The target is a (2Fe-2S)-binding protein from Terriglobia.

Target sequence: MPLVKVGSRSELPPGAMAGVTAGGSTLVLCHANGEVHALEGVCPHREGPLAHGALHGNWIVCPWHAWEFDCVTGANDYNPEIRLKKYAVTIQDDDIFVDLS

Starting nanobody, numbered sequentially along the chain: QVQLVESGGGLVQAGGSLRLSCAASGRTISNYNMAWFRQAPGKEREFVAAVNILGGTMYADSVKGRFTISRDNAKNTVFLQMNSLKPEDTAVYYCAARLSFRGGGGGPRIMYWGQGTQVTVSS

The two are predicted to dock like this:
């Protein structure tokens, strides 16, 4: 069963990000535009920890080299060949689950 | 607002080199993530290269190892050195700028574009 509890909605208010390790994968959770998104948590440039960066609207800014990613689509600002993997999110009560399959 | 003017395009033989310049005015580019895009006739505009405010670079796979983007903030100018040119590189090349979040961005995500410069690579 691929659904894994990764956090709670009440601890991830709008505009917040959180890092989590689930199933051996590093993920970033972001609460943007009223929705929670789960993505690959490592910047593809030089593996910077995206959860330690900034979230501006739906844009994640990598803390190490300032590359910018859309948390809704996973896409880099300029280079469409770079896209963070997205994971499906299910929220039950206050629990946030992601599908790691 | 930032205004961008490209130059350096022209006709070149396959295997040759060209250096494009993008002169910026109105604002210093020091806080802008800068990029080059290109558009061939009948095709969508495509990403070529980017350099951010920290000097980090990214390239489209089709140009890696042949093109080099650079910026000179003191001259308010961005460059694209294009080596080993192929007929497939024929396009109008556009300079683009967007204010970095790290450089004070927090408003609308506006992309500023130059007018373009034609590059034609003959076989």

All structures and outcomes here are computed predictions, with no experimental check behind them.

For the G56D variant, predicted affinity rises over that of the starting design. Gly56, in the binder's CDR2, only grazes the target's Trp67. Aspartate hydrogen-bonds to the target's His45 and Trp67, forms a salt bridge with Arg46, and rests against His65 and Trp67, while the binder's Met58 gains contact with His45. A short polar side chain seems to reach partners that glycine leaves unused. This variant becomes the incumbent, our best design so far.

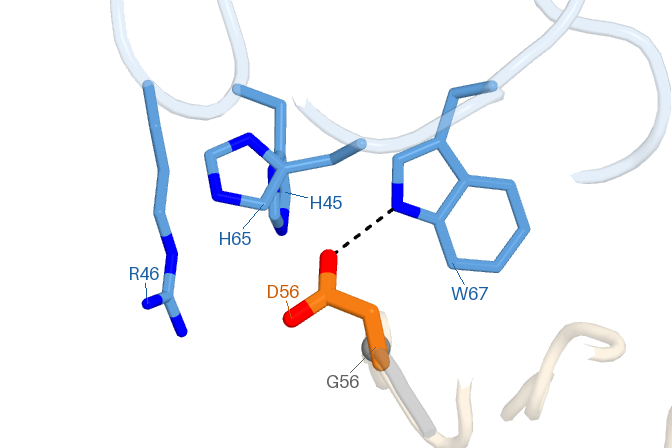
G56D, with the old residue in gray, the new in orange, and the target's His45, Arg46, His65 and Trp67 in blue. The close-ups each come from a single predicted structure, whose polar contacts are dashed; some don't hold up in repeat predictions, and the text doesn't count them.

Next, the binder is changed by D56S, with no net effect on predicted binding. Serine keeps the hydrogen bonds to the target's His45 and Trp67 but gives up the Arg46 salt bridge and the packing on His65. This suggests that hydrogen bonding matters more here than charge. We keep Asp56.

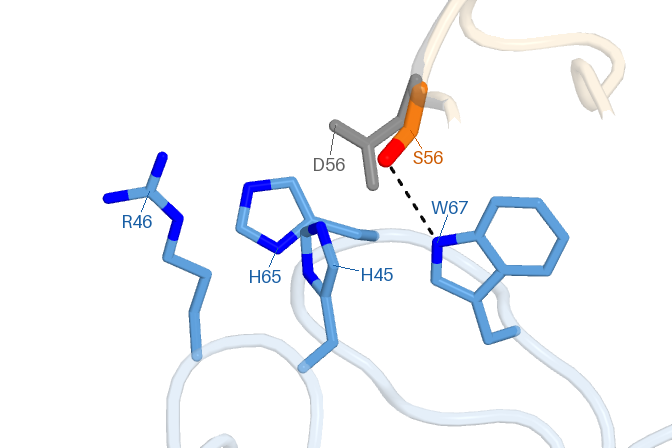
D56S beside the target's His45, Arg46, His65 and Trp67.

Carrying V51L, A96M and R98L, the binder is predicted to interact far more weakly than the incumbent. No reliable pose emerges. The binder's Val51 and Ala96 were marginal at the interface, but Arg98, in CDR3, formed a salt bridge with the target's Asp77 and a backbone hydrogen bond to Tyr78. Leucine cannot pair with a carboxylate, making it the likeliest culprit of the three.

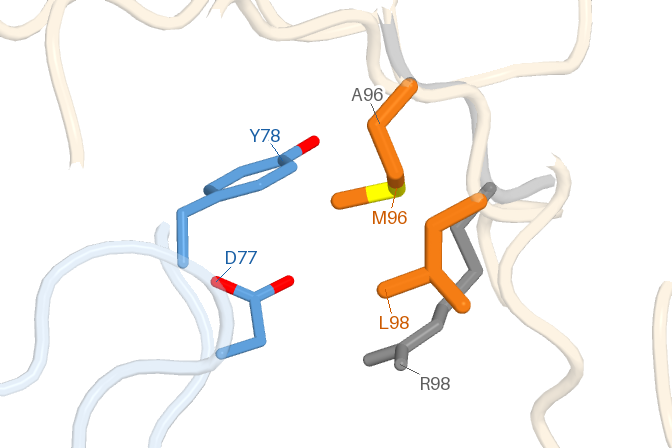
R98L and A96M near the target's Asp77 and Tyr78.

If R109S were made, binding would probably be severely compromised. The binder's Arg109 forms salt bridges with the target's Glu68 and Asp77, and with serine there the complex has no dependable pose. This lone mutation suggests that the acidic patch wants a long, positively charged partner.

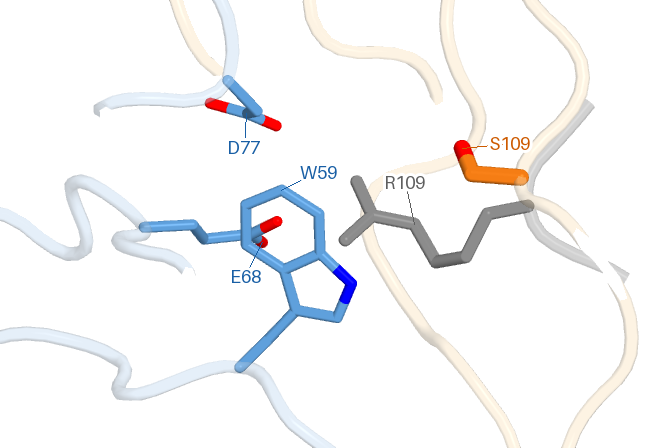
R109S with the target's Trp59, Glu68 and Asp77.

If the binder takes on Y59F and R98Y, its engagement with the target will likely be badly impaired. The binder's Tyr59 only skimmed the target's Asn79 and Glu81, so suspicion falls on position 98, where tyrosine offers Asp77 no charge. The placement is too uncertain to tell us more.

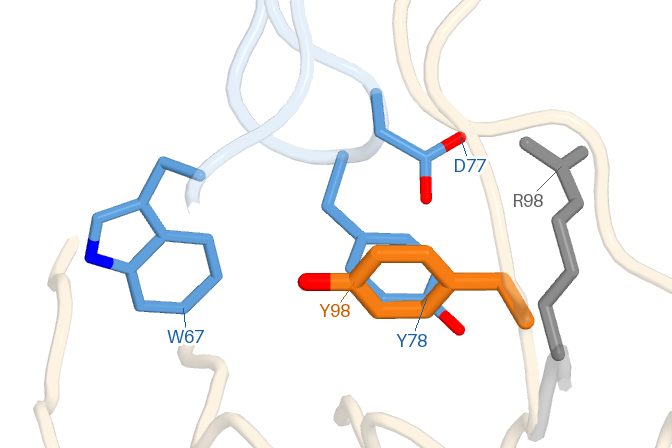
R98Y laid onto the incumbent's pose, with the target's Trp67, Asp77 and Tyr78.

For the variant with R98V, R109L and M111T, predicted affinity falls steeply, again without a credible pose. The arginines that faced the target's Glu68 and Asp77 become hydrophobic, and the methionine that lay against Tyr78 is shortened. Leaving the acidic patch without partners could explain the loss.

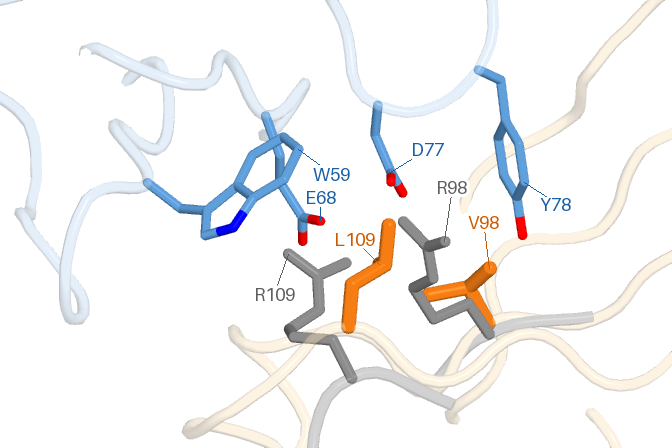
R109L and R98V laid onto the incumbent's pose, with the target's Trp59, Glu68, Asp77 and Tyr78.

The binder is changed by N33S, in CDR1, and predicted binding holds about level. Like asparagine, serine packs against the target's Tyr78 and hydrogen-bonds to it through the backbone, a bond that needs no particular side chain. The binder's Ala50 and Asn52 slip off Trp67 and Asp56 loses its salt bridge, at little apparent cost. Asn33 stays.

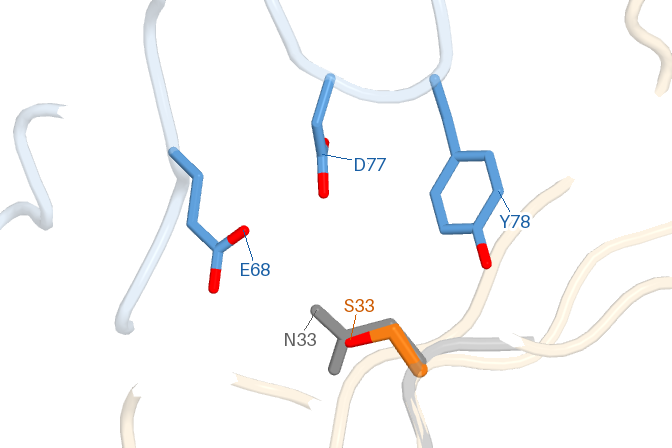
N33S near the target's Glu68, Asp77 and Tyr78.

With A96F and R98H, the modelled interaction is much weaker than the incumbent's, and no pose is trustworthy. Histidine is shorter than arginine and mostly neutral, so it is probably a poor partner for the target's Asp77. Phenylalanine may also crowd a spot where alanine just brushed Tyr78.

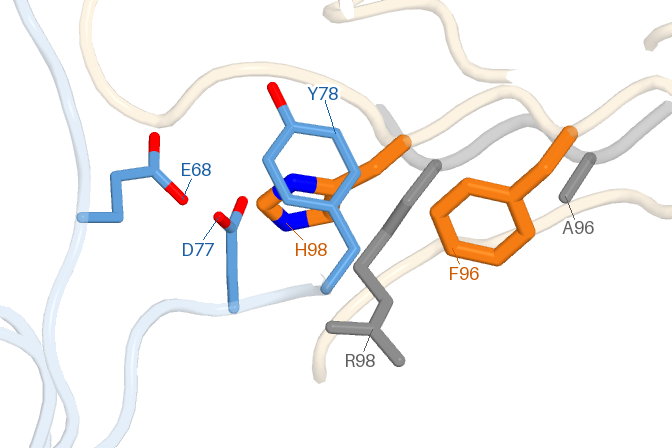
R98H and A96F with the target's Glu68, Asp77 and Tyr78.

If M34F and Y59K were made, binding would be expected to remain much the same. Before and after, binder residue 34 scarcely meets the target's Tyr78, and residue 59 scarcely meets Asn79 and Glu81. The lysine finds no salt bridge, and the binder's Asp56 and Asp61 lose a little packing. The incumbent stands.

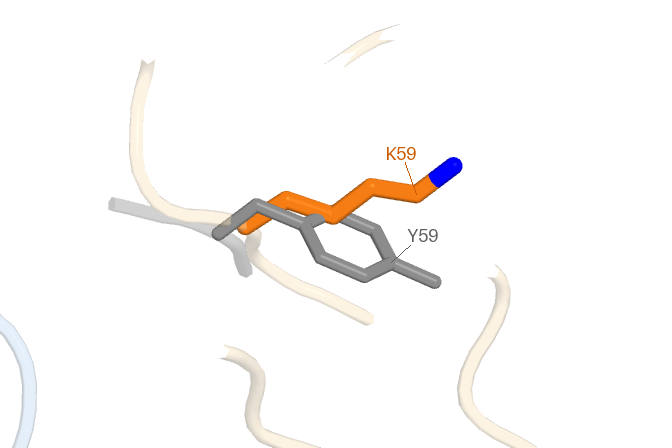
Y59K, with no target residue close enough to draw.

If the binder takes on N52H, R98I and F101I, engagement will likely drop sharply. Besides Arg98, this replaces Asn52, which hydrogen-bonded to the backbone of the target's His65, and Phe101, which covered His56, Trp59, Val61 and Glu68. With no convincing pose, we cannot divide the blame.

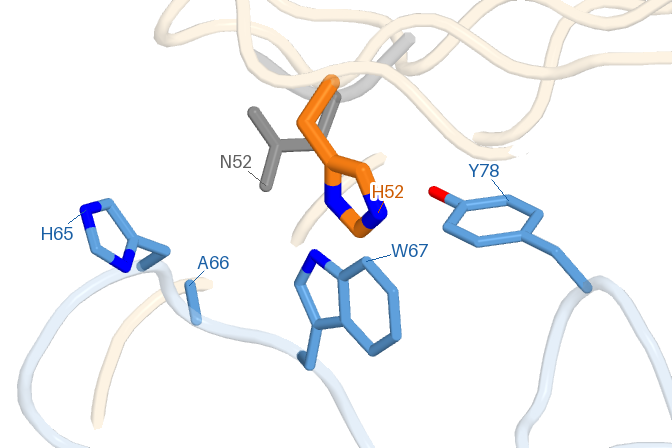
N52H beside the target's His65, Ala66, Trp67 and Tyr78.

For the R102A variant, predicted affinity stays level. The binder's Arg102 hydrogen-bonded to the backbone of the target's Pro63 and lay against Ala66, whereas alanine hardly reaches the surface. This arginine has no salt bridge to lose, which may be why it is dispensable. The incumbent is unchanged.

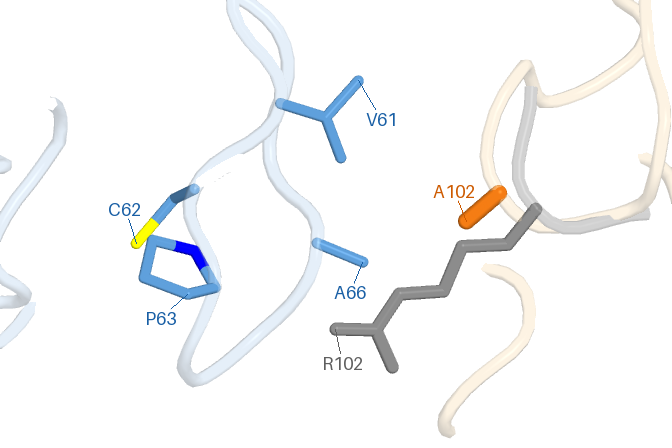
R102A with the target's Val61, Cys62, Pro63 and Ala66.

The binder is changed by Y59N and F101A, and what follows is an enhancement of predicted binding. Residue 59 remains peripheral. Ala101 loses the target's Val61 but still touches His56, Trp59 and Glu68, keeping its backbone hydrogen bond to Glu68. Elsewhere, the binder's Asn33 gains a hydrogen bond to Asp77, while contacts with the target's Arg46, Pro63 and Asn76 lapse. Perhaps the smaller side chain lets the loops settle, but neither mutation can be credited alone. Both enter the new incumbent.

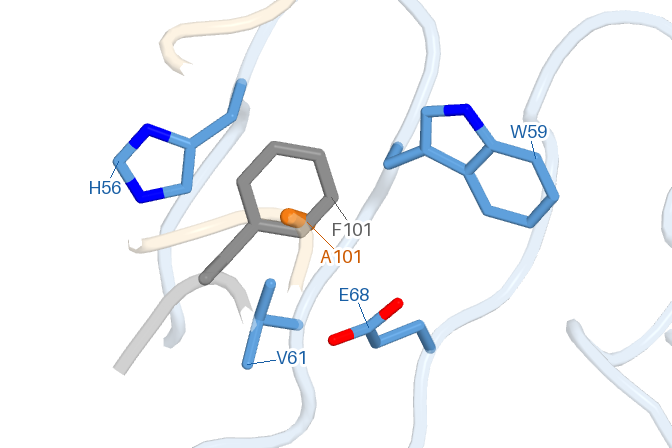
F101A against the target's His56, Trp59, Val61 and Glu68.

Carrying T57R, R98Y and R102Y, the binder is predicted to hold the target far less well, with no reliable pose. Its Thr57 and Arg102 were making only glancing contact, so the simplest reading is again the loss of Arg98's grip on the target's Asp77.

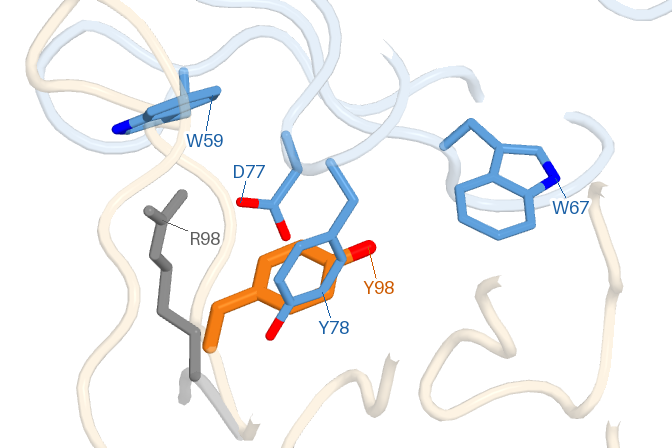
R98Y laid onto the incumbent's pose, with the target's Trp59, Trp67, Asp77 and Tyr78.

If T57A, R102L and M111E were made, binding would probably improve. The binder's Leu102 packs on the target's Val61, a hydrophobic match that arginine only approached, and residue 57 stays marginal. Glu111 gives up methionine's contact with Tyr78, but the binder's Arg98 now packs on that ring, while Asp56 loses its packing on Trp67. The gain belongs to the set, and all three pass into the incumbent.

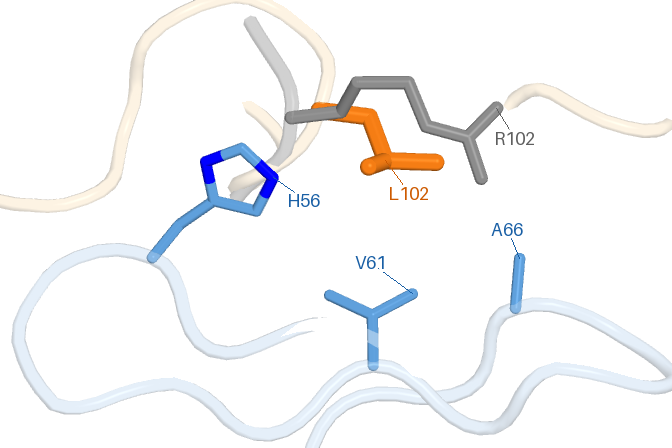
R102L near the target's His56, Val61 and Ala66.

If the binder takes on A35G, R98N and A101F, engagement will likely be greatly impaired. This time we have a pose to read. Phe101 regains the target's His56 and Val61, but Gly35 nearly loses Tyr78. Asn98 hydrogen-bonds to Tyr78 yet abandons Asp77, as does the binder's Asn33. Added packing apparently cannot offset these losses.

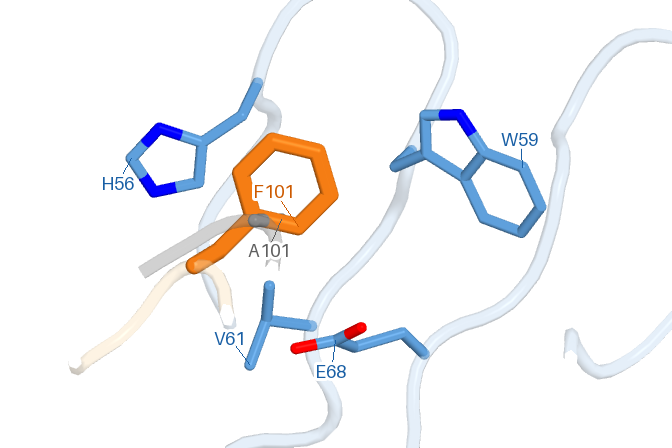
A101F with the target's His56, Trp59, Val61 and Glu68.

For the variant with N33R, N59Y and L102I, predicted affinity falls a long way. The binder's Ile102 still packs on the target's Val61, and Tyr59 is peripheral. Arg33 turns asparagine's hydrogen bonds to Glu68 and Asp77 into salt bridges, but the binder's Arg98 and Arg109 lose theirs to Asp77. The newcomer seems to compete with the arginines already serving this patch.

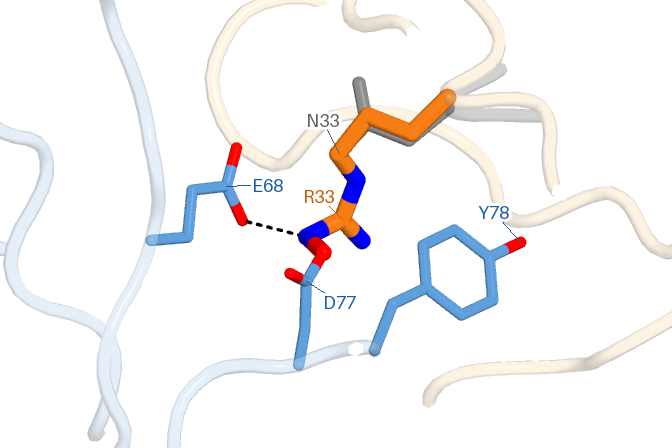
N33R with the target's Glu68, Asp77 and Tyr78.

The binder is changed by L54I, N59Y and R109T, and predicted binding suffers. Ile54 touches the target's His65 and Ala66 as leucine did, and residue 59 stays at the margin. Thr109 loses arginine's salt bridges to Glu68 and Asp77 and its packing on Trp59. A new hydrogen bond from the binder's Ser100 to Glu68 may help explain why the drop is milder than with R109S.

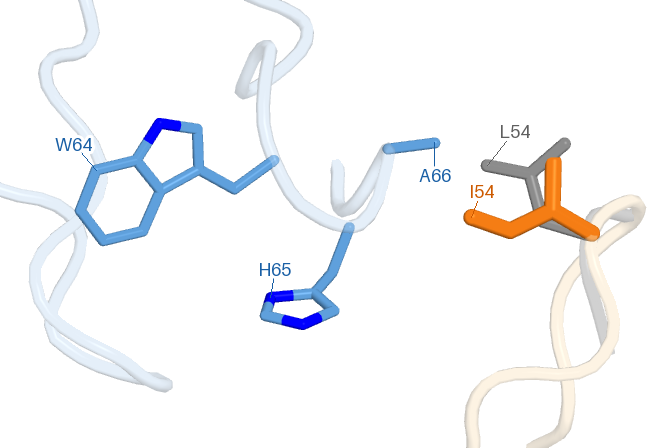
L54I beside the target's Trp64, His65 and Ala66.

Carrying N52K and A101L, the binder forms a modelled interaction weaker than the incumbent's. Lys52 reaches the target's Asp77 and the backbone of Ala66, but gives up asparagine's hold on His65 and Trp67, and the binder's Asn33 loses its hydrogen bonds to Glu68 and Asp77. Leu101 covers more surface than alanine but lacks the backbone bond to Glu68. Once more, added charge and bulk seem to displace useful contacts.

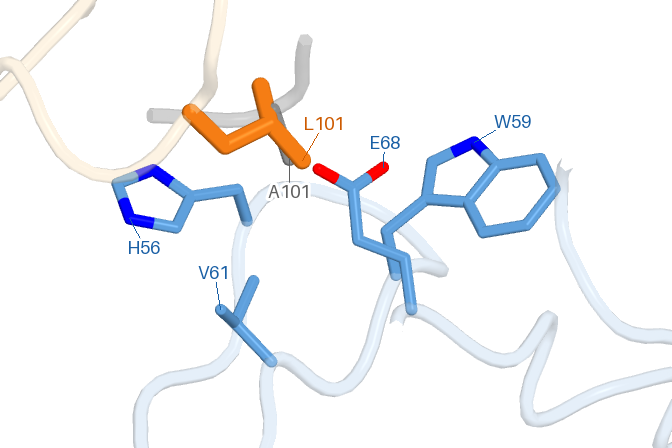
A101L against the target's His56, Trp59, Val61 and Glu68.

The best design overall therefore carries G56D, T57A, Y59N, F101A, R102L and M111E. It is predicted to bind far better than the starting nanobody, with moderate confidence in the modelled interface.

Final sequence: QVQLVESGGGLVQAGGSLRLSCAASGRTISNYNMAWFRQAPGKEREFVAAVNILGDAMNADSVKGRFTISRDNAKNTVFLQMNSLKPEDTAVYYCAARLSALGGGGGPRIEYWGQGTQVTVSS

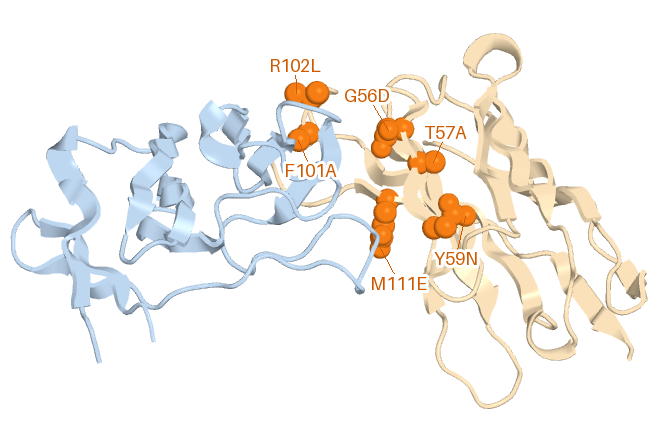
The final complex, with the target pale blue, the binder pale orange, and side chains that differ from the start as orange spheres.

So what does this target want? The predictions favor arginines at binder positions 98 and 109, facing the target's Asp77 and, for Arg109, Glu68 as well. Every variant replacing either fares worse, although only 109 is tested alone. Nearby, they favor small neutral polar residues, asparagine or serine at 33 and asparagine at 52. Position 56 suits a short side chain that can hydrogen-bond to the target's His45 and Trp67, with charge optional.

The best design also surrounds the target's Tyr78 with the binder's Ala35, Phe37, Phe47 and Ala50, and sets Leu54 against His65 and Ala66 and Met58 against Trp67, though these are largely untested individually. Alanine suffices at 101 to keep the backbone bond to Glu68, and leucine at 102 suits the target's Val61. Above all, the predictions favor leaving the acidic patch's partners in place: avoid removing those arginines, crowding them with more positive charge, or trading the hydrogen bonds around them for bulk.